Mutating a minibinder against a bacterial MerR-family regulator

The binder covered a mostly helical surface on its target, a bacterial helix-turn-helix transcriptional regulator of the MerR family. Aromatic and aliphatic side chains formed a nonpolar patch there, with charged and polar residues close by. Nothing was measured in a lab: the structures and the effect of every mutation were predictions.

The target sequence was: MDDIKDGEEITPIGDLAIALGLTTRTIRYWEEVGIIESVQRNDGATRGFTPYYVRRIKFIIKLKELGLTIKEMQDLYVAYGEAKQTERMVPRLVEILDEHIEKIDEKMAKLASLRKDIVSYRQKISTKFGAGRDGDGNKSDS

The starting 64-residue minibinder was: SSFDKHVKDFNDENAEELIELFSQMFPPKELEEVLKVLIKRKADSPKIQKLAKKALKEVEKELQ

Backbone model:
Amino acid sequence: MDDIKDGEEITPIGDLAIALGLTTRTIRYWEEVGIIESVQRNDGATRGFTPYYVRRIKFIIKLKELGLTIKEMQDLYVAYGEAKQTERMVPRLVEILDEHIEKIDEKMAKLASLRKDIVSYRQKISTKFGAGRDGDGNKSDS
Amino acid sequence: SSFDKHVKDFNDENAEELIELFSQMFPPKELEEVLKVLIKRKADSPKIQKLAKKALKEVEKELQ
Repeated sequence: MDDIKDGEEITPIGDLAIALGLTTRTIRYWEEVGIIESVQRNDGATRGFTPYYVRRIKFIIKLKELGLTIKEMQDLYVAYGEAKQTERMVPRLVEILDEHIEKIDEKMAKLASLRKDIVSYRQKISTKFGAGRDGDGNKSDS
Repeated sequence: SSFDKHVKDFNDENAEELIELFSQMFPPKELEEVLKVLIKRKADSPKIQKLAKKALKEVEKELQ
């Protein structure tokens, strides 16, 4: 019974920052932009995050690593909060991810096209240089 | 229910990750609701039953 304390299930911001490898500045910013919320215990001493918001913060870290913007994360969580339509959050996330995939596919296509152009030009130069070296230069010096 | 669509595509291969996703996105009350729908709709999968009942026990503790 030693693992449960009064005011259980609240993780202080400093402890959470250490545990997740974040700065308290980052966590406070996410609270300021409205994608997470802290609570205060009835004992008045501790402000922190419920287990749900700890899970949400872990998810926000993953979304940030995938390149989602703060605006996209607000769109996801505000749409839920405004409409209380949790069932729409997963489809919205899929839509955002599809937009990111499309942008990446466009960049990959541009890089693939550039690579083909470089390969083609390299082959052209190498063939002309090789033909000049292997060719009969004595035959037509004009 | 609104959540019937969310549980339709659950299978033994994706269930653990989808439960984790829902636990990260949905507040506890909505998570509890979707887990109950999952248990009802996937009676024929022992793996999904085990995972969903474990998650349900945990979220009900949070709601207390």

In the starting model, the binder's second helix and the following loop laid Leu21, Met25 and Phe26 across a patch that included target Phe59, Met89 and Val90. Each new design was made from the best one so far, called the working design, and compared with it. All mutations were in the binder.

The first design carried Pro27Ile, at a loop proline that rested against target Tyr52. It ranked far worse than the start. The isoleucine touched target Tyr53 instead, which suggested that the loop no longer sat the same way against the target.

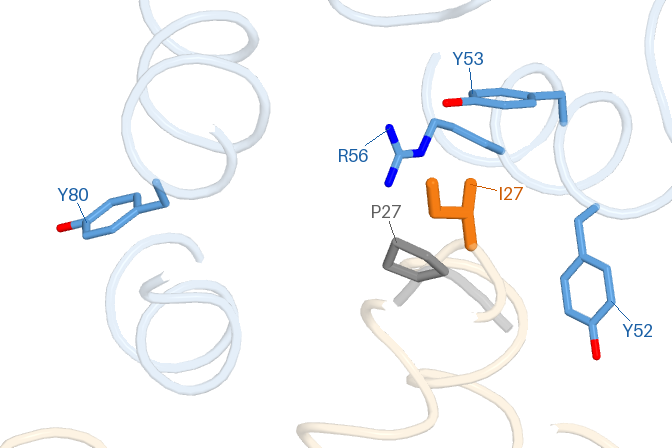
Pro27Ile is shown near target Tyr52 and Tyr53, with the old side chain in gray, the new one in orange and target residues in blue. Each close-up shows one of several predicted models, with close polar atoms joined by dashes; only those that persist from model to model count as bonds in the text.

Ser23Thr came paired with Lys57Arg. Ser23, in the second helix, hydrogen-bonded through its backbone to target Arg55, while Lys57, in the fourth, had no lasting contact with the target. The pair underperformed in silico. Thr23 kept the bond and also leaned on Arg55, and Arg57 stayed out of the interface, so the contacts did not explain the decline.

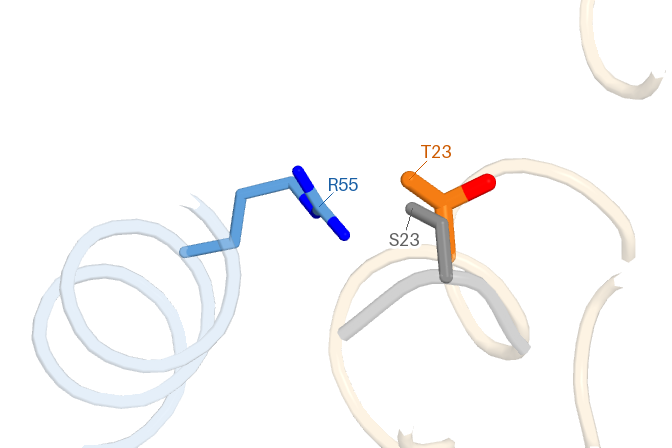
Ser23Thr is shown beside target Arg55.

Gln24Thr and Phe26Met changed a helix residue that touched target Phe59 and a loop residue that covered target Thr86, Met89 and Val90. The ranking hardly moved, and the start remained the working design. Thr24 added contacts with target Arg55 and Arg56 and a hydrogen bond to target Tyr77. Met26, however, reached only Thr86, and the binder's first helix lost contacts with target Glu87 and Val90. Gains and losses may have cancelled.

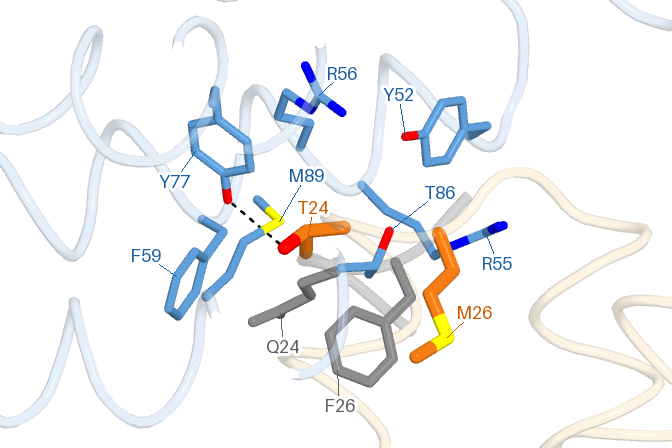
Gln24Thr and Phe26Met are shown with target Arg55, Arg56, Phe59, Tyr77, Thr86 and Met89.

Leu21Trp enlarged a second-helix side chain that lay against target Phe59. The modelled interface deteriorated sharply, and the binder could no longer be placed reliably. The double ring of tryptophan was perhaps too bulky for the available space.

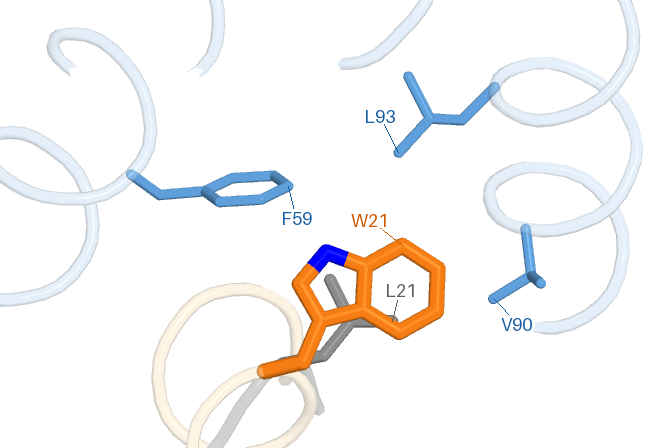
Leu21Trp is shown with target Phe59, Val90 and Leu93.

Leu21Asn with Phe26Met altered the same neighbor of target Phe59, along with the ring over target Thr86, Met89 and Val90. This design was predicted to bind much more weakly and had no well-defined position on the target. Burying a polar amide among nonpolar side chains is costly, which made Asn21 a plausible cause, though Met26 may have contributed.

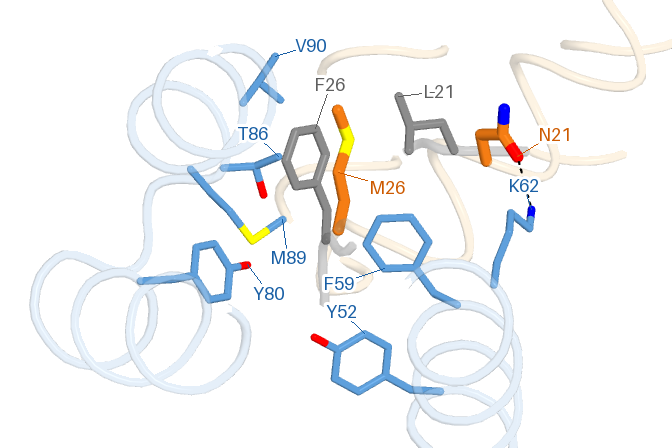
Leu21Asn and Phe26Met are shown with target Phe59, Thr86, Met89 and Val90.

Leu21Phe and Pro27Val replaced the leucine on target Phe59 and the proline on target Tyr52. The combination outperformed the start in silico and became the working design. Phe21 kept Phe59 and extended to target Leu76, Met89, Val90 and Leu93, while Val27 stayed on Tyr52. Binder Glu20 gained contact with Phe59 and a salt bridge to target Lys62, although some contacts elsewhere with target Glu87 and Val90 lapsed. A phenyl ring probably filled the nonpolar patch more completely than leucine had, but neither mutation was tested alone.

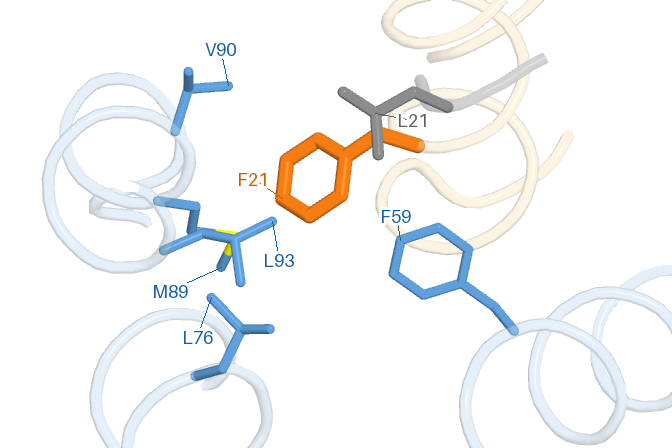
Leu21Phe is shown among target Phe59, Leu76, Met89, Val90 and Leu93.

Phe21Tyr and Val27Phe then changed both new residues, the ring in the nonpolar patch and the valine on target Tyr52. The result ranked far worse, with no dependable binding arrangement. The tyrosine hydroxyl may have been buried without a partner, or the loop may have lacked room for a ring.

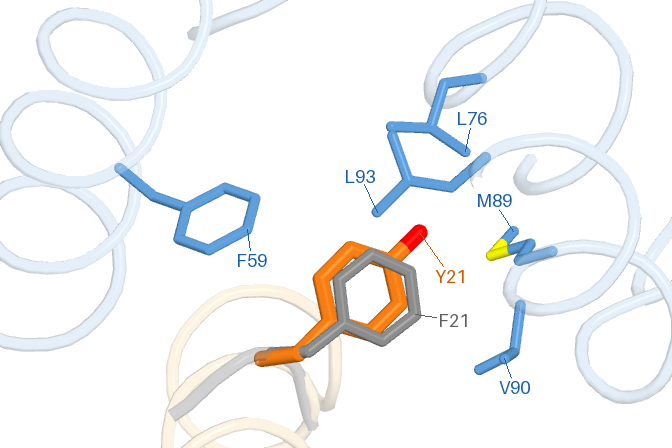
Phe21Tyr is overlaid on the earlier design's pose, among target Phe59, Leu76, Met89, Val90 and Leu93.

In Glu20Gln with Phe21Ala, the residues replaced were the salt-bridge partner of target Lys62 and the ring spanning the patch around target Phe59. These mutations were expected to hurt badly, and the binder's placement became uncertain. Glutamine has no charge and alanine fills little space, so an electrostatic attraction and much nonpolar burial were probably lost together.

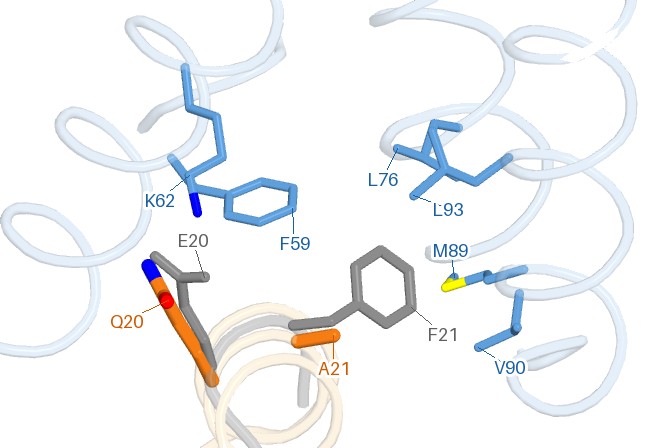
Glu20Gln and Phe21Ala are overlaid on the earlier design's pose, near target Phe59, Lys62, Met89 and Leu93.

Ser23Thr was next made by itself, at the serine whose backbone bonded to target Arg55. It underperformed the working design by a wide margin in silico. The bond survived, but the binder shifted: its Glu20 left target Phe59 and its Phe21 left target Met89, while other contacts formed, including a hydrogen bond from its Gln24 to target Lys62. Threonine branches next to the backbone and may have disturbed the seating of the helix, consistent with the earlier decline when it accompanied Lys57Arg.

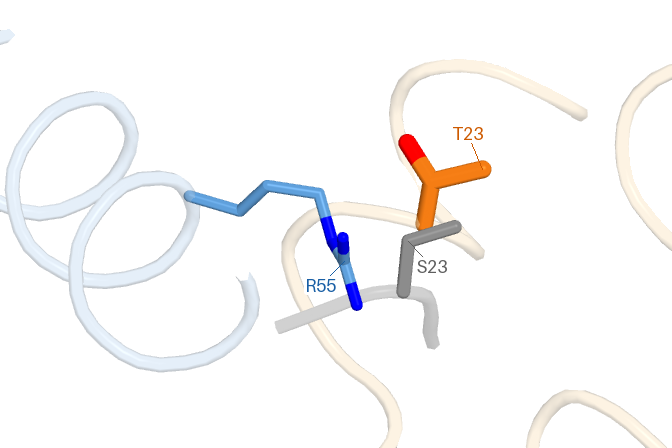
Ser23Thr is shown with target Arg55.

Phe22His and Glu62Asp involved a ring that only grazed target Val90 and a fourth-helix glutamate that touched target Pro51 and formed a salt bridge with target Arg55. Predicted binding weakened greatly, and no trustworthy arrangement emerged. The shorter aspartate may have struggled to reach Arg55, or the more polar histidine may have unsettled the binder's own packing.

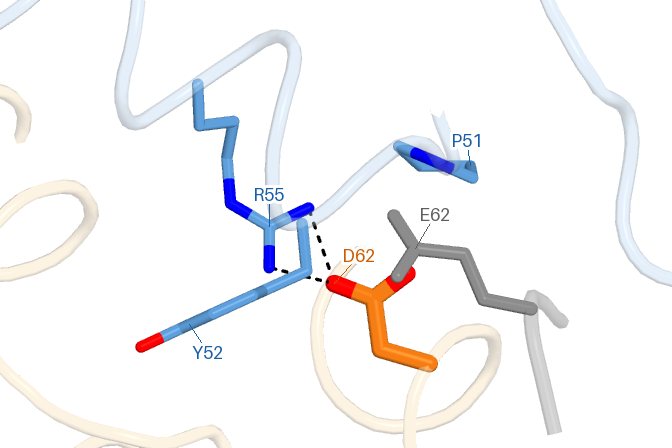
Glu62Asp is shown near target Pro51, Tyr52 and Arg55.

Gln24Arg was combined with Gln64Glu. In the working design, Gln24 nestled among target Arg55, Arg56, Phe59 and Tyr77, hydrogen-bonding to Tyr77 and making backbone hydrogen bonds with target Tyr52 and Arg56. The terminal Gln64 had a backbone hydrogen bond to target Lys5. The design ranked far worse and could not be positioned with confidence. A long, positive side chain beside the target's arginines was the likelier problem, though the two effects were not separated.

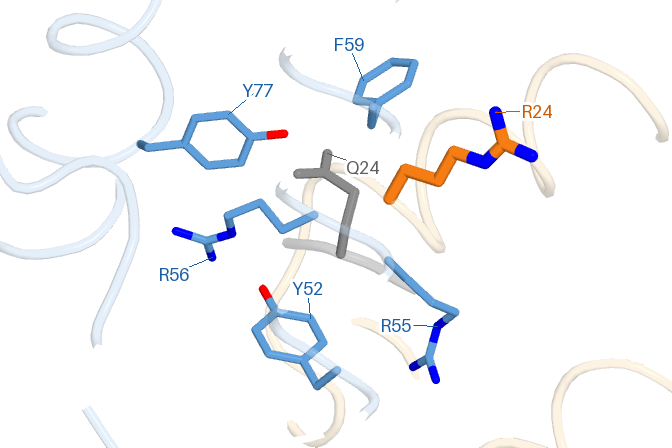
Gln24Arg is shown among target Tyr52, Arg55, Arg56, Phe59 and Tyr77.

Phe22Tyr added a hydroxyl to the ring that brushed target Val90. The modelled interface deteriorated severely, leaving the binder without a clear placement. So light a contact could not account for this, and the ring's surroundings within the binder may have mattered more.

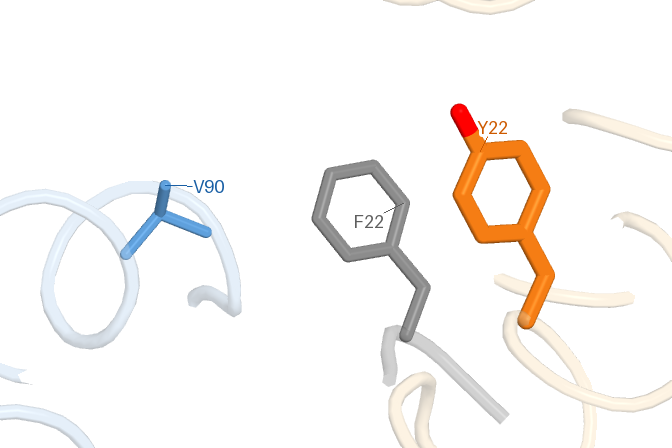
Phe22Tyr is shown beside target Val90.

Gln24Thr, now alone, shortened the residue lying among target Arg55, Arg56, Phe59 and Tyr77. It was predicted to bind more tightly and joined Phe21 and Val27 in the working design. Thr24 kept the same partners, including the hydrogen bond to Tyr77. Nearby, binder Ser23 settled against Arg55, and binder Met25 traded its contacts with target Tyr52 and Tyr77 for one with target Thr86. The compact side chain may have let the helix sit more snugly. Its earlier neutral showing had come with Phe26Met and a different background, either of which could have masked a benefit.

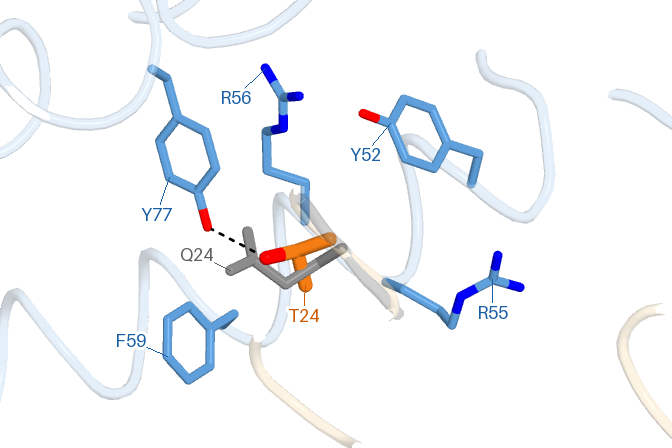
Gln24Thr is shown among target Tyr52, Arg55, Arg56, Phe59 and Tyr77.

His6Phe and Leu18Gly followed. His6, in the first helix, hydrogen-bonded to target Thr86 and touched target Glu87, while Leu18, in the second, lay on target Val90. Together the mutations were expected to hurt considerably. Phe6 touched Glu87 and Val90 but lacked the hydrogen bond, Gly18 made no stable contact, and binder Glu20 lost its salt bridge to target Lys62. Besides these losses, glycine's flexibility may have loosened the helix.

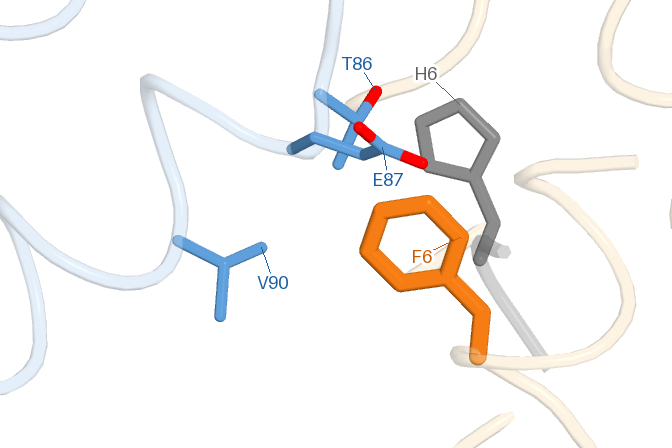
His6Phe is shown with target Thr86, Glu87 and Val90.

Ser23Tyr put an aromatic ring where serine both touched target Arg55 and bonded to it through the backbone. The design fell far down the ranking and had no reliable binding geometry. Taken with the threonine results, this suggested little room for anything larger than serine.

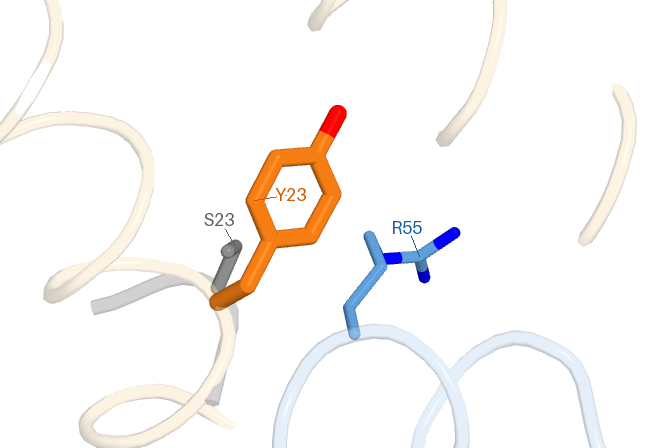
Ser23Tyr is shown beside target Arg55.

Phe22Ile exchanged the ring at the edge of target Val90 for a branched aliphatic side chain. Much weaker binding was predicted. Ile22 still only skimmed Val90, but binder His6 and Met25 lost their contacts with target Thr86, although Met25 regained a backbone hydrogen bond to target Tyr52. These indirect changes suggested that Phe22 helped hold the binding surface in shape, which would also fit the histidine and tyrosine results.

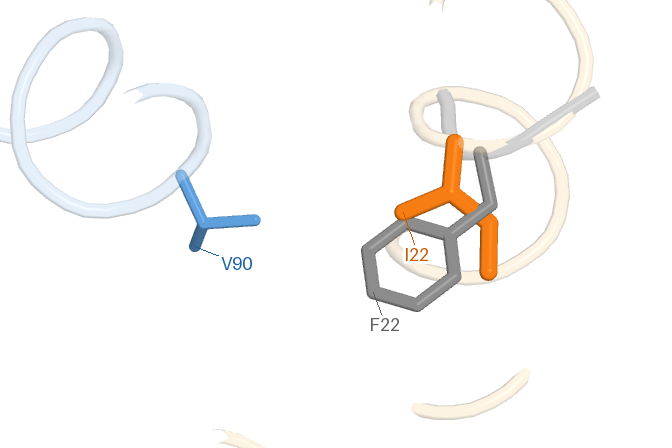
Phe22Ile is shown beside target Val90.

Phe21Tyr was then paired with Leu31Ala. Phe21 lay on target Phe59, Met89, Val90 and Leu93, whereas Leu31, in the third helix, scarcely reached target Arg55. The pair underperformed heavily in silico, and the binder's position was unresolved. Both designs containing Tyr21 had now fared poorly, consistent with an unwelcome hydroxyl in a nonpolar site, but alanine could also have weakened the binder's fold.

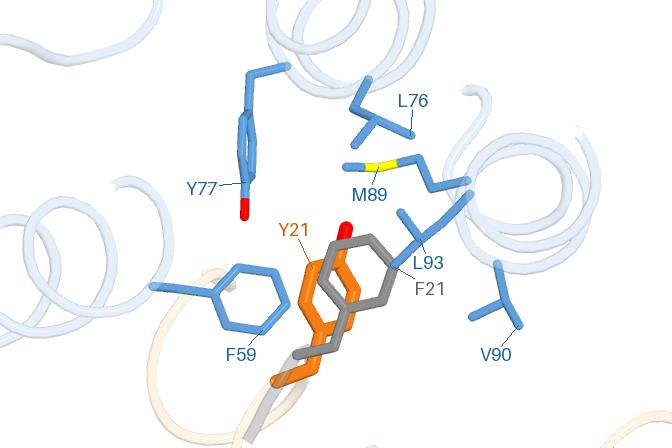
Phe21Tyr is overlaid on the earlier design's pose, near target Phe59, Tyr77, Met89, Val90 and Leu93.

Leu31Met changed only that marginal neighbor of target Arg55. It ranked about level with the working design and was not kept. Met31 had no persistent target contact, and a few contacts elsewhere came and went. A nonpolar side chain of similar size seemed to be tolerated here.

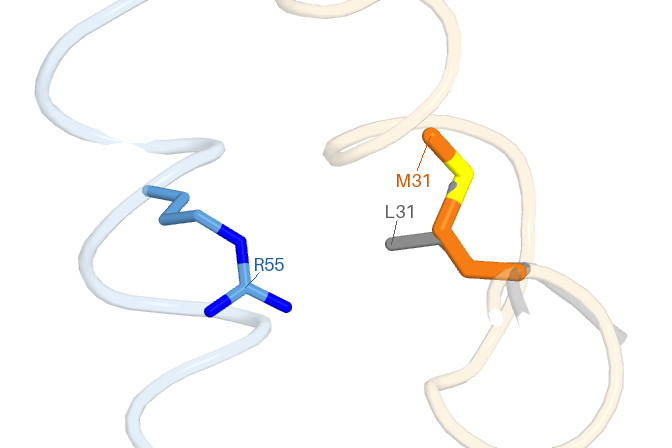
Leu31Met is shown near target Arg55.

Glu20Arg and Phe26Tyr changed the glutamate that touched target Phe59 and paired with target Lys62, and the loop ring on target Thr86. The modelled interface deteriorated drastically, with no convincing placement left. Reversing the charge probably turned attraction to Lys62 into repulsion, though the tyrosine's share was unknown.

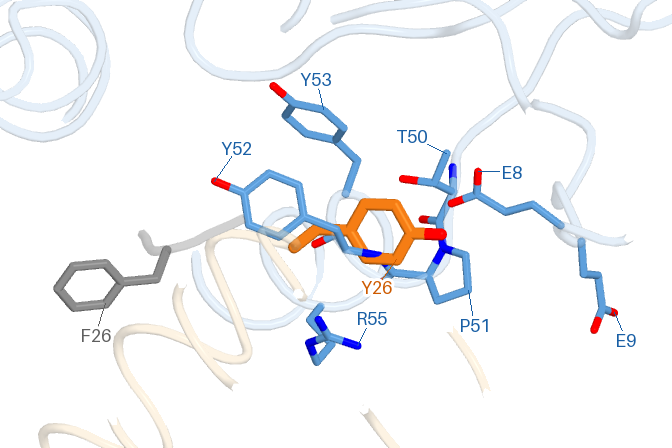
Phe26Tyr is overlaid on the earlier design's pose, with target Pro51, Tyr52, Tyr53 and Arg55.

The best design overall carried Leu21Phe, Gln24Thr and Pro27Val. It ranked far better than the start, and its interface was predicted with confidence.

Its sequence was: SSFDKHVKDFNDENAEELIEFFSTMFVPKELEEVLKVLIKRKADSPKIQKLAKKALKEVEKELQ

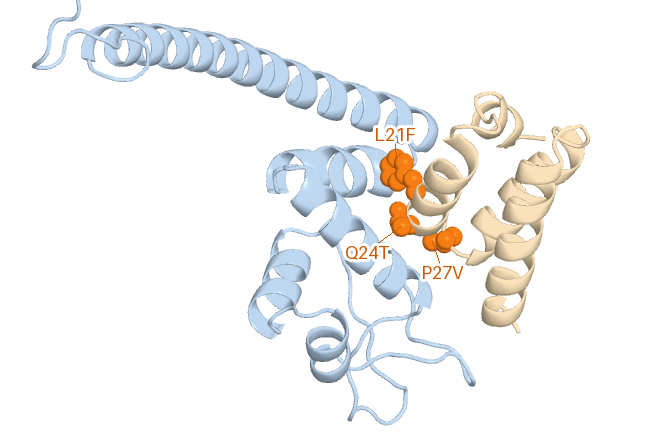
The whole final complex is shown with the target in pale blue, the binder in pale orange and the side chains from Leu21Phe, Gln24Thr and Pro27Val as orange spheres.

For this target, the predictions favored an interface carried by the binder's second helix. Position 21 did best with a plain phenyl ring on target Phe59, Met89, Val90 and Leu93, and position 24 with a compact threonine hydrogen-bonded to target Tyr77. Around them, the acidic binder residues Glu20 and Glu62 paired with target Lys62 and Arg55, binder His6 bonded to target Thr86, and nonpolar binder residues at 18 and 25 through 28 covered target Val90, Met89, Thr86 and Tyr52. Most of these supporting positions were changed only in pairs or not at all, so their individual needs were less certain.

The predictions also favored keeping a small serine at binder position 23 and phenylalanine at 22, even though the latter hardly met the target. They argued against tryptophan at 21 and isoleucine at 27 and, on the weaker evidence of paired mutations, against small or polar residues at 21, glycine at 18, and positive charge at 20 or 24, where the binder faced the target's own lysine and arginines.